Mutating a minibinder against a Lentisphaerota protein tyrosine phosphatase

Target sequence: MPNILFICGSNRSRSPLAAAYFQHLAQEAGLSDITVLSAGIKTRPGDLICPEVTELLAEYNLNPLQVGTCQMLVKMLKSADLVLCMTRDQKQHLEKNYLSARRKTKTLLSILKIDQDVFDPCNQGLERFRQCLAMMKPALRVLAERLR

Starting binder, 66 residues: DARKEFFEIVLFFNMMGIDNYKQVFYELAKIYGLSDKEYKEIIKEVEKEVEKKKKKKKKKKKKKKK

Here is the predicted structure of the unmutated complex.
Amino acid sequence: MPNILFICGSNRSRSPLAAAYFQHLAQEAGLSDITVLSAGIKTRPGDLICPEVTELLAEYNLNPLQVGTCQMLVKMLKSADLVLCMTRDQKQHLEKNYLSARRKTKTLLSILKIDQDVFDPCNQGLERFRQCLAMMKPALRVLAERLR
Amino acid sequence: DARKEFFEIVLFFNMMGIDNYKQVFYELAKIYGLSDKEYKEIIKEVEKEVEKKKKKKKKKKKKKKK
């Protein structure tokens, strides 16, 4: 079963939210052996995921997969079968700087063939996090369906 | 319910101005198990809701000017 790595810049909002919600969809689809991780290109030591991630996931009776942010490591890129980042700049950065990211890194919305970034909801309130998740949901659902 | 979730997704993307991906939404409807007829009905409902929100904005503008 595949190893899916979600990436954003700081790993405080988009990638933790995407990873937790995707894990839920994968379980609903019967993908019991899938590995789902999230990390940031550049995290700060000691940073926690945004509380809005936990709050929003609770509305779905879900828990986040992590409490603290996770710094992306090269071994995580090597182990991943698919790397999903939130923005085109993040994709370009990973492919430029890490050979192990090439051929397996996509922007999340490119799963839908939509050439758009997922906006960063940090410091903009819970409703903005709801909008961020709403933007990601169809891509996450299509991905889960493809992996069945 | 698949119809409700699909409606909300398409409405959200349209309200954000991401509305020139008709083929993408058609294919997404298939993932949700929707028929061609259901897809067309939902797209019409989305268009109605977008237009309804535009009319609400116009009414509020007129009230403020008076």

The site combined a nonpolar helical surface on the target (Leu112, Met135, Pro138, Val142) with a loop running through Ile114, Gln116 and Phe119, and was bordered by Arg141. The binder covered it with two helices and their connecting loop. All structures and binding effects here were computed, and would need confirming by experiment.

Each variant was compared with the parent sequence, meaning the best design up to that point. Residues numbered above 100 belong to the target, and all others to the binder.

1. The Ile18Leu variant was predicted to bind about as well as the parent sequence. Both isomers packed against target Gln116 from the binder's loop, so branching seemed to matter little here. Ile18 stayed.

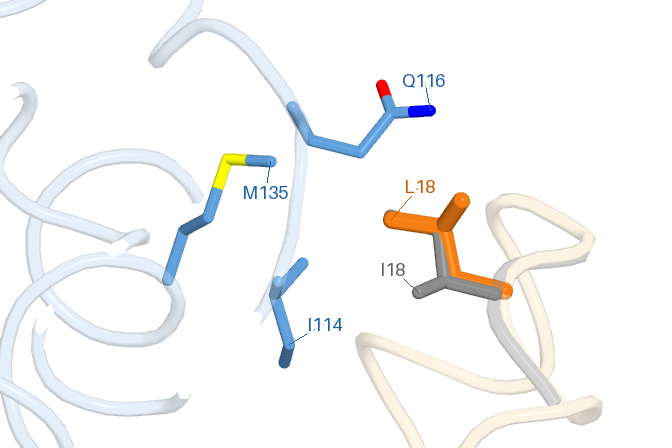
Ile18Leu near target Ile114, Gln116 and Met135, with the old side chain gray, the new one orange and target residues blue. Each close-up shows one of several predicted models, with close polar atoms joined by dashes; a bond that most other predictions lack is treated as absent in the text.

2. Binding-wise, Ile9Lys was predicted to be impaired. Ile9, on the first helix, had rested on target Pro138, whereas the variant could not be placed reliably. A charged group probably suited that nonpolar ring poorly, especially near the target's own Lys137. The mutation was dropped.

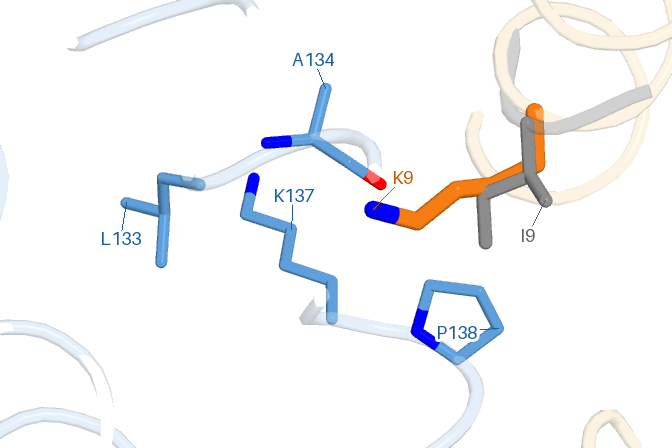
Ile9Lys laid onto the parent's pose, near target Ala134, Lys137 and Pro138.

3. With Phe12Leu, the modelled complex seemed more tightly bound. The first-helix ring had contacted target Gln131 and Met135, while leucine met Ala134 and Met135. Binder Glu5 also gained a salt bridge to Lys137, and Phe13 reached Leu112, suggesting that less bulk let the helix settle better. This became the parent sequence.

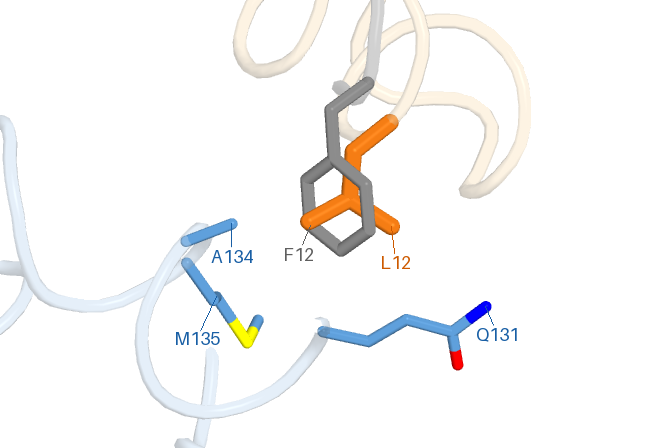
Phe12Leu beside target Gln131, Ala134 and Met135.

4. Met16Gln + Tyr32Glu came out as likely far looser than the parent sequence. Met16, on the first helix, had packed on target Met135, and Tyr32, on the second, had packed and hydrogen-bonded with Arg141. No trustworthy pose remained, and the two effects could not be separated. Neither mutation was kept.

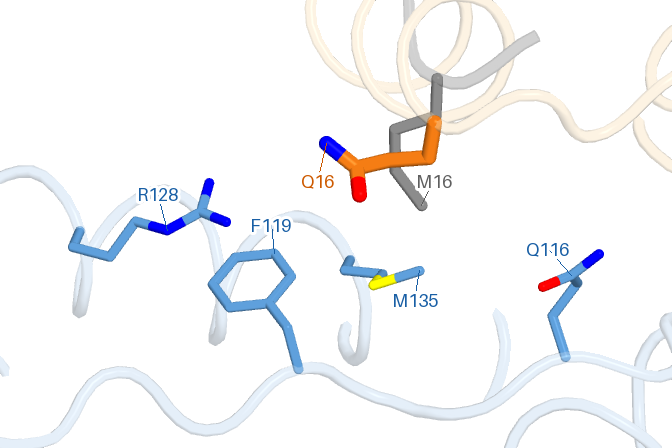
Met16Gln near target Gln116, Phe119, Arg128 and Met135.

5. With Leu12Ala + Val24Lys, the binder's predicted hold was about unchanged. Ala12 only grazed the target, and the Glu5 salt bridge to Lys137 disappeared. On the second helix, Lys24 kept valine's contact with target Ile114 and added packing and a backbone hydrogen bond at Lys113. Gains and losses may have cancelled, and the parent stood.

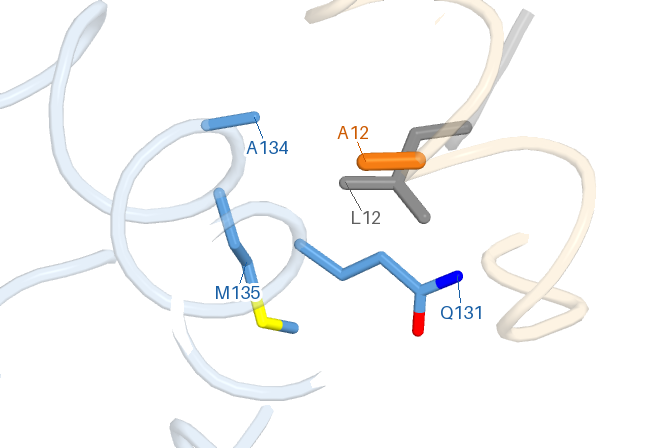
Leu12Ala beside target Gln131, Ala134 and Met135.

6. After Ile9Ala + Met16Gln, the binder showed a computed gain in affinity. Alanine still reached target Pro138, while Gln16 only brushed Phe119 and Met135. Binder Glu5 lost its Lys137 salt bridge but packed on Arg141, and Leu28 moved from Pro138 to Leu112. Neither mutation could be credited alone, though tolerance of Gln16 cast suspicion on Glu32 in variant 4. Both were carried forward.

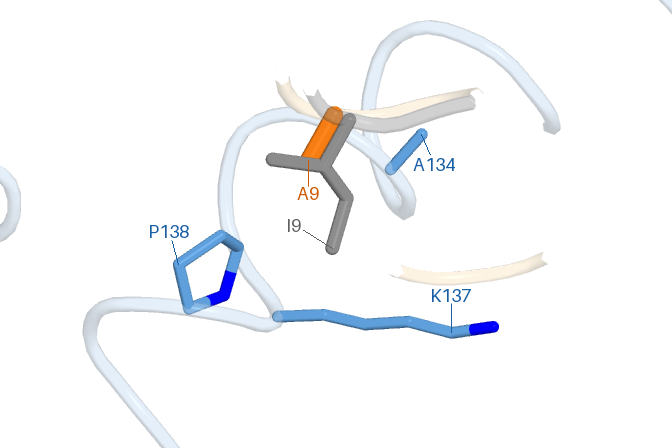
Ile9Ala beside target Ala134, Lys137 and Pro138.

7. The Gln16Trp + Val24His variant was expected to bind far less tightly than the parent sequence. Tryptophan made fuller contact with target Phe119 and Met135, but histidine gave up valine's packing on Leu112 and Ile114 for Lys113 alone. Either ring might have been a poor fit, and both were discarded.

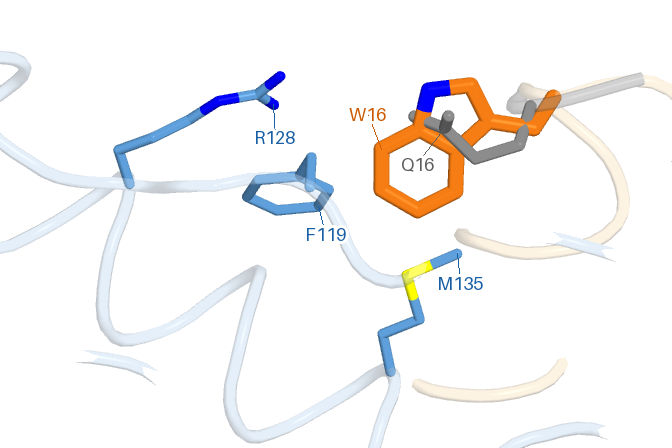
Gln16Trp near target Phe119, Arg128 and Met135.

8. In predicted binding, Val24Gln was improved. Glutamine left target Leu112 but kept Ile114, packed on Lys113 and hydrogen-bonded to its backbone. Loops often expose unpaired backbone groups, which an amide can satisfy without adding charge. Binder Gln16 also settled onto Phe119 and Met135, and Tyr21 onto Ile114. This became the parent sequence.

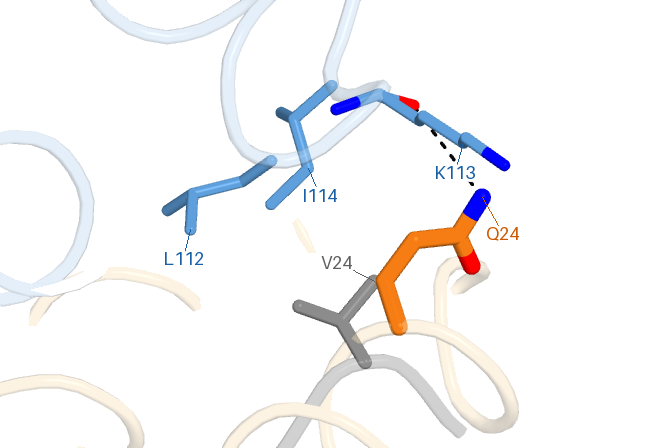
Val24Gln beside target Leu112, Lys113 and Ile114.

9. With Phe13Ala, the modelled complex seemed far more loosely bound. The ring had reached from the first helix to target Leu109, Leu112 and Met135, and without it no dependable pose emerged. A methyl group presumably could not fill that hydrophobic patch, so Phe13 stayed.

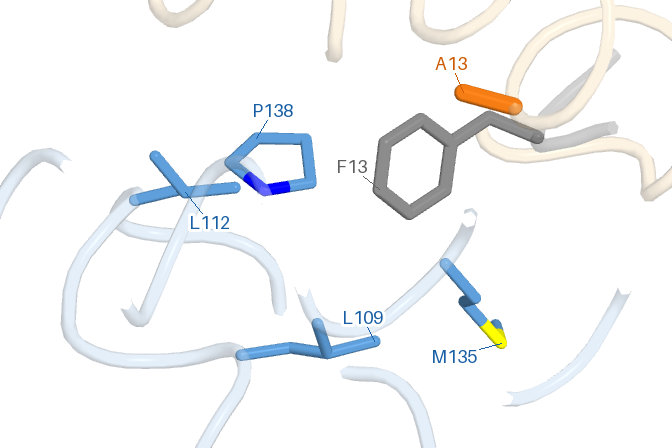
Phe13Ala among target Leu109, Leu112, Met135 and Pro138.

10. The prediction for Tyr32Phe was much looser binding. Tyrosine had packed on target Arg141, whereas phenylalanine found no lasting contact, and binder Gln16 lost Met135. Only a hydroxyl had been removed. It may have helped seat the ring beside the arginine, although it made no evident hydrogen bond to the target in this parent. Tyr32 was retained.

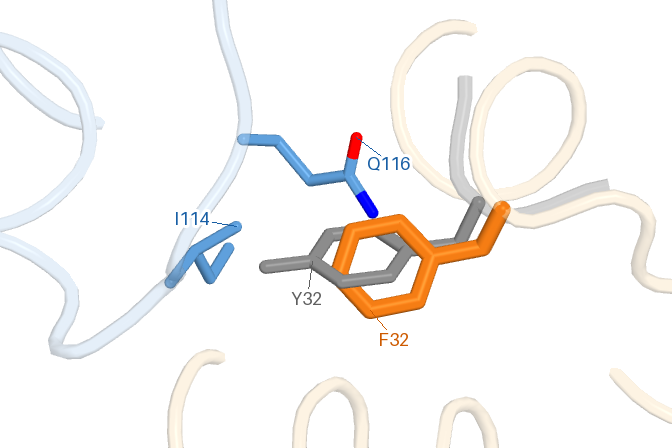
Tyr32Phe, with the old binder laid onto the new pose and target Ile114 and Gln116 drawn.

11. With Gln16Glu + Tyr32Ile, the computed hold loosened sharply. Gln16 had lain on target Phe119 and Met135, and Tyr32 on Arg141, but the variant had no reliable pose. A charge against nonpolar residues, the missing tyrosine, or both could have been responsible. The pair was dropped.

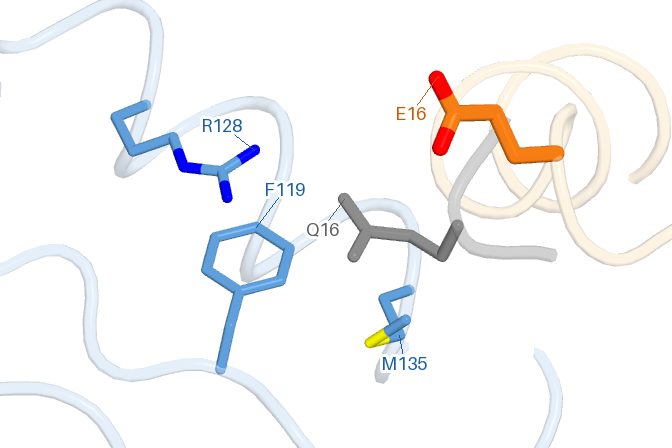
Gln16Glu laid onto the parent's pose, near target Phe119, Arg128 and Met135.

12. After Gln16Phe + Leu28Met, the binder showed a large loss in predicted affinity. Phe16 kept glutamine's contacts with target Phe119 and Met135. On the second helix, Met28 kept Pro138 and added Leu112. The contacts did not explain the loss, although this echoed variant 7, which also had an aromatic at 16. Neither mutation was kept.

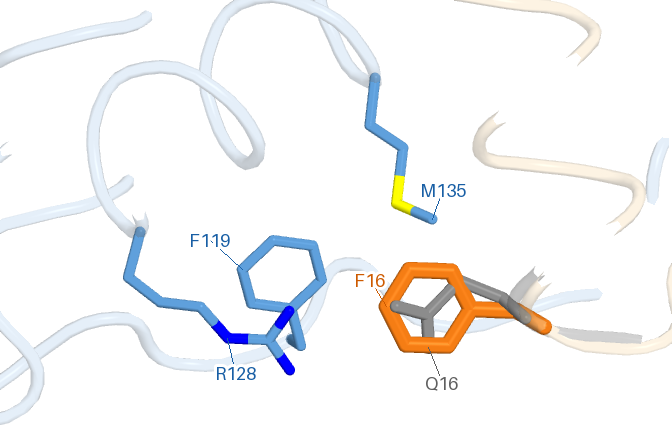
Gln16Phe near target Phe119, Arg128 and Met135.

13. The Leu28Tyr variant was predicted to bind far less tightly than the parent sequence. Tyrosine added target Arg141 to leucine's Pro138 contact, and binder Glu27 gained a salt bridge to Arg146. However, Gln16 lost Phe119 and Met135, and Tyr21 lost Ile114. The larger ring may have shifted the binder, so Leu28 stayed.

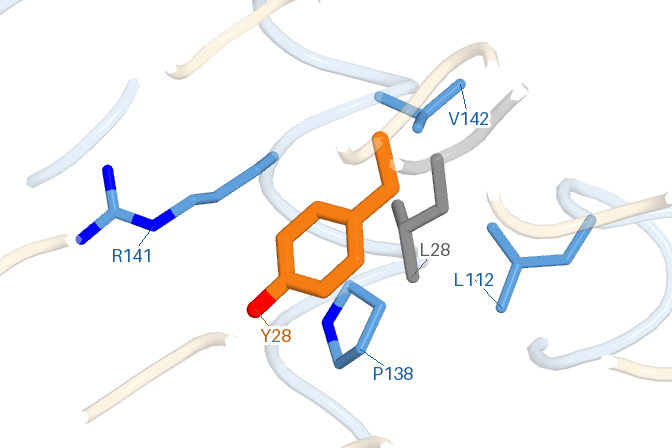
Leu28Tyr among target Leu112, Pro138, Arg141 and Val142.

14. Binding-wise, Gln24Arg was heavily impaired in the model. Arginine still packed on target Lys113 and Ile114 but lacked the backbone hydrogen bond, while binder Gln16 lost Met135 and Tyr21 lost Ile114. Lysine had made that bond in variant 5, so geometry seemed a likelier cause than charge alone. Gln24 stayed.

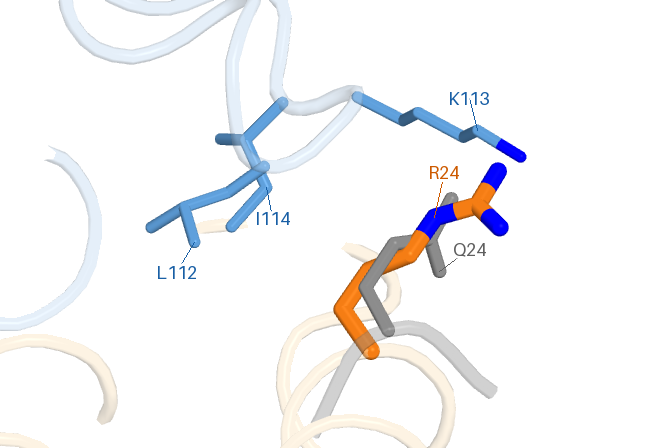
Gln24Arg beside target Leu112, Lys113 and Ile114.

15. With Phe25His, the predicted complex seemed more loosely bound. Both second-helix rings only skimmed target Ile114, so the contacts offered no explanation. The more polar ring might have disturbed the binder's own packing. Phe25 was retained.

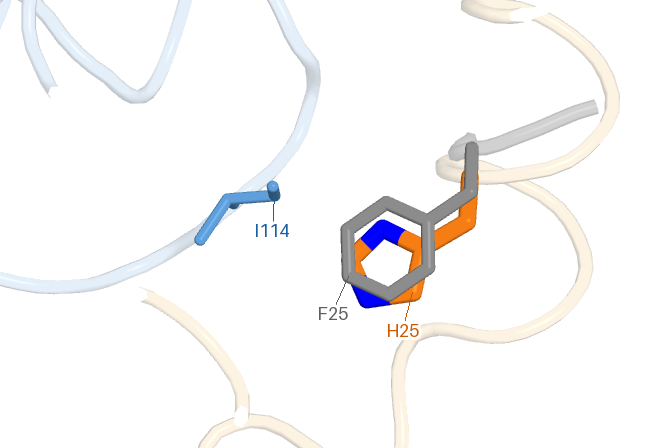
Phe25His near target Ile114.

16. Ala9Thr + Gln24Met was computed to be far looser than the parent sequence. Threonine still met target Pro138. Methionine packed on Leu112 and Ile114 but could not hydrogen-bond to the Lys113 backbone, and binder Phe13 lost Leu109. The missing bond was a plausible cause, though threonine may have contributed. Both were discarded.

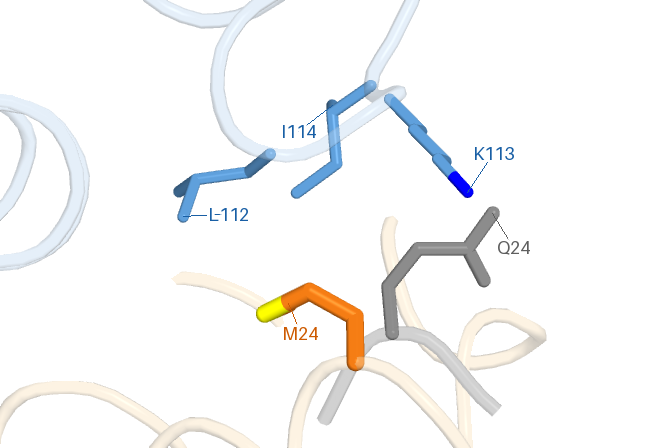
Gln24Met beside target Leu112, Lys113 and Ile114.

17. With Leu28Ile, the expected hold was about unchanged. The side chain traded target Pro138 for Leu112 and Val142, while binder Phe25 took up Pro138. Gln16 and Tyr21 lost the same contacts as in variant 13, so those losses alone probably did not explain that result. A leucine-sized aliphatic group seemed sufficient here, and the parent stood.

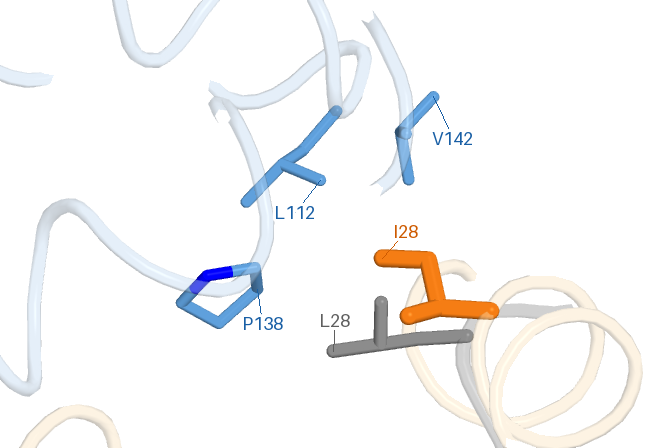
Leu28Ile among target Leu112, Pro138 and Val142.

18. After Leu11Phe + Leu12Ala, the binder showed a gain in predicted affinity. On the first helix, Leu11 had made no stable target contact, and Phe11 only grazed Gln131. Ala12 kept Gln131 and Met135 but gave up Phe119 and Ala134, while binder Tyr21 gained a hydrogen bond to Gln116. A smaller residue at 12 may have eased the fit, but neither mutation was tested alone. Both were kept.

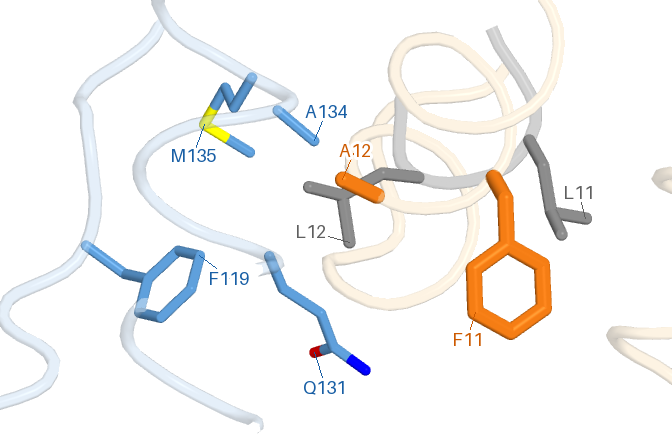
Leu11Phe + Leu12Ala near target Phe119, Gln131, Ala134 and Met135.

Variant 18 was the best design overall, carrying Ile9Ala + Leu11Phe + Phe12Ala + Met16Gln + Val24Gln relative to the start. It was predicted to bind far better than the starting binder, with a confidently modelled interface.

Final sequence: DARKEFFEAVFAFNMQGIDNYKQQFYELAKIYGLSDKEYKEIIKEVEKEVEKKKKKKKKKKKKKKK

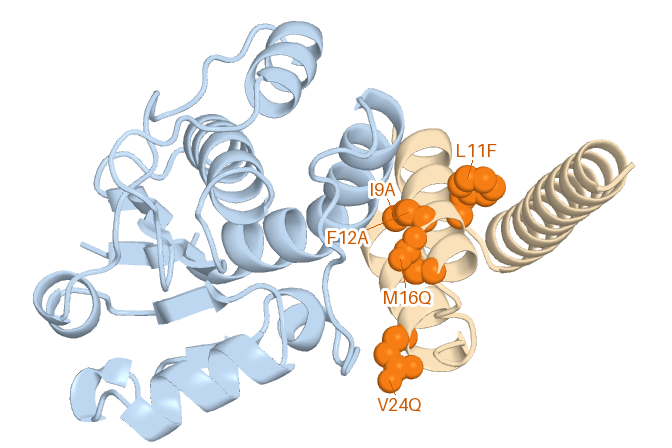
The final complex, with the target pale blue, the binder pale orange and side chains that differ from the start as orange spheres.

For this target, the predictions favored a large hydrophobic anchor, Phe13, against target Leu109, Ile114 and Met135. Its neighbours did well when smaller, with alanine at 9 facing Pro138 and leucine or alanine at 12 facing Met135. Position 28 suited leucine or isoleucine, and Tyr32 beside Arg141 was favored over every replacement tried.

Polar contacts lined the edges. Gln24 hydrogen-bonded to the backbone of target Lys113, Tyr21 bonded to Gln116 and the Asp115 backbone, and Glu5 paired with Arg141, though Tyr21 and Glu5 were never mutated. Neutral Gln16 was accommodated over Phe119 and Met135.

The predictions argued against lysine at 9, alanine at 13, arginine at 24, histidine at 25, tyrosine at 28 and removing the Tyr32 hydroxyl. Aromatics or glutamate at 16, and histidine or methionine at 24, were also suspect, but were only tested alongside other mutations.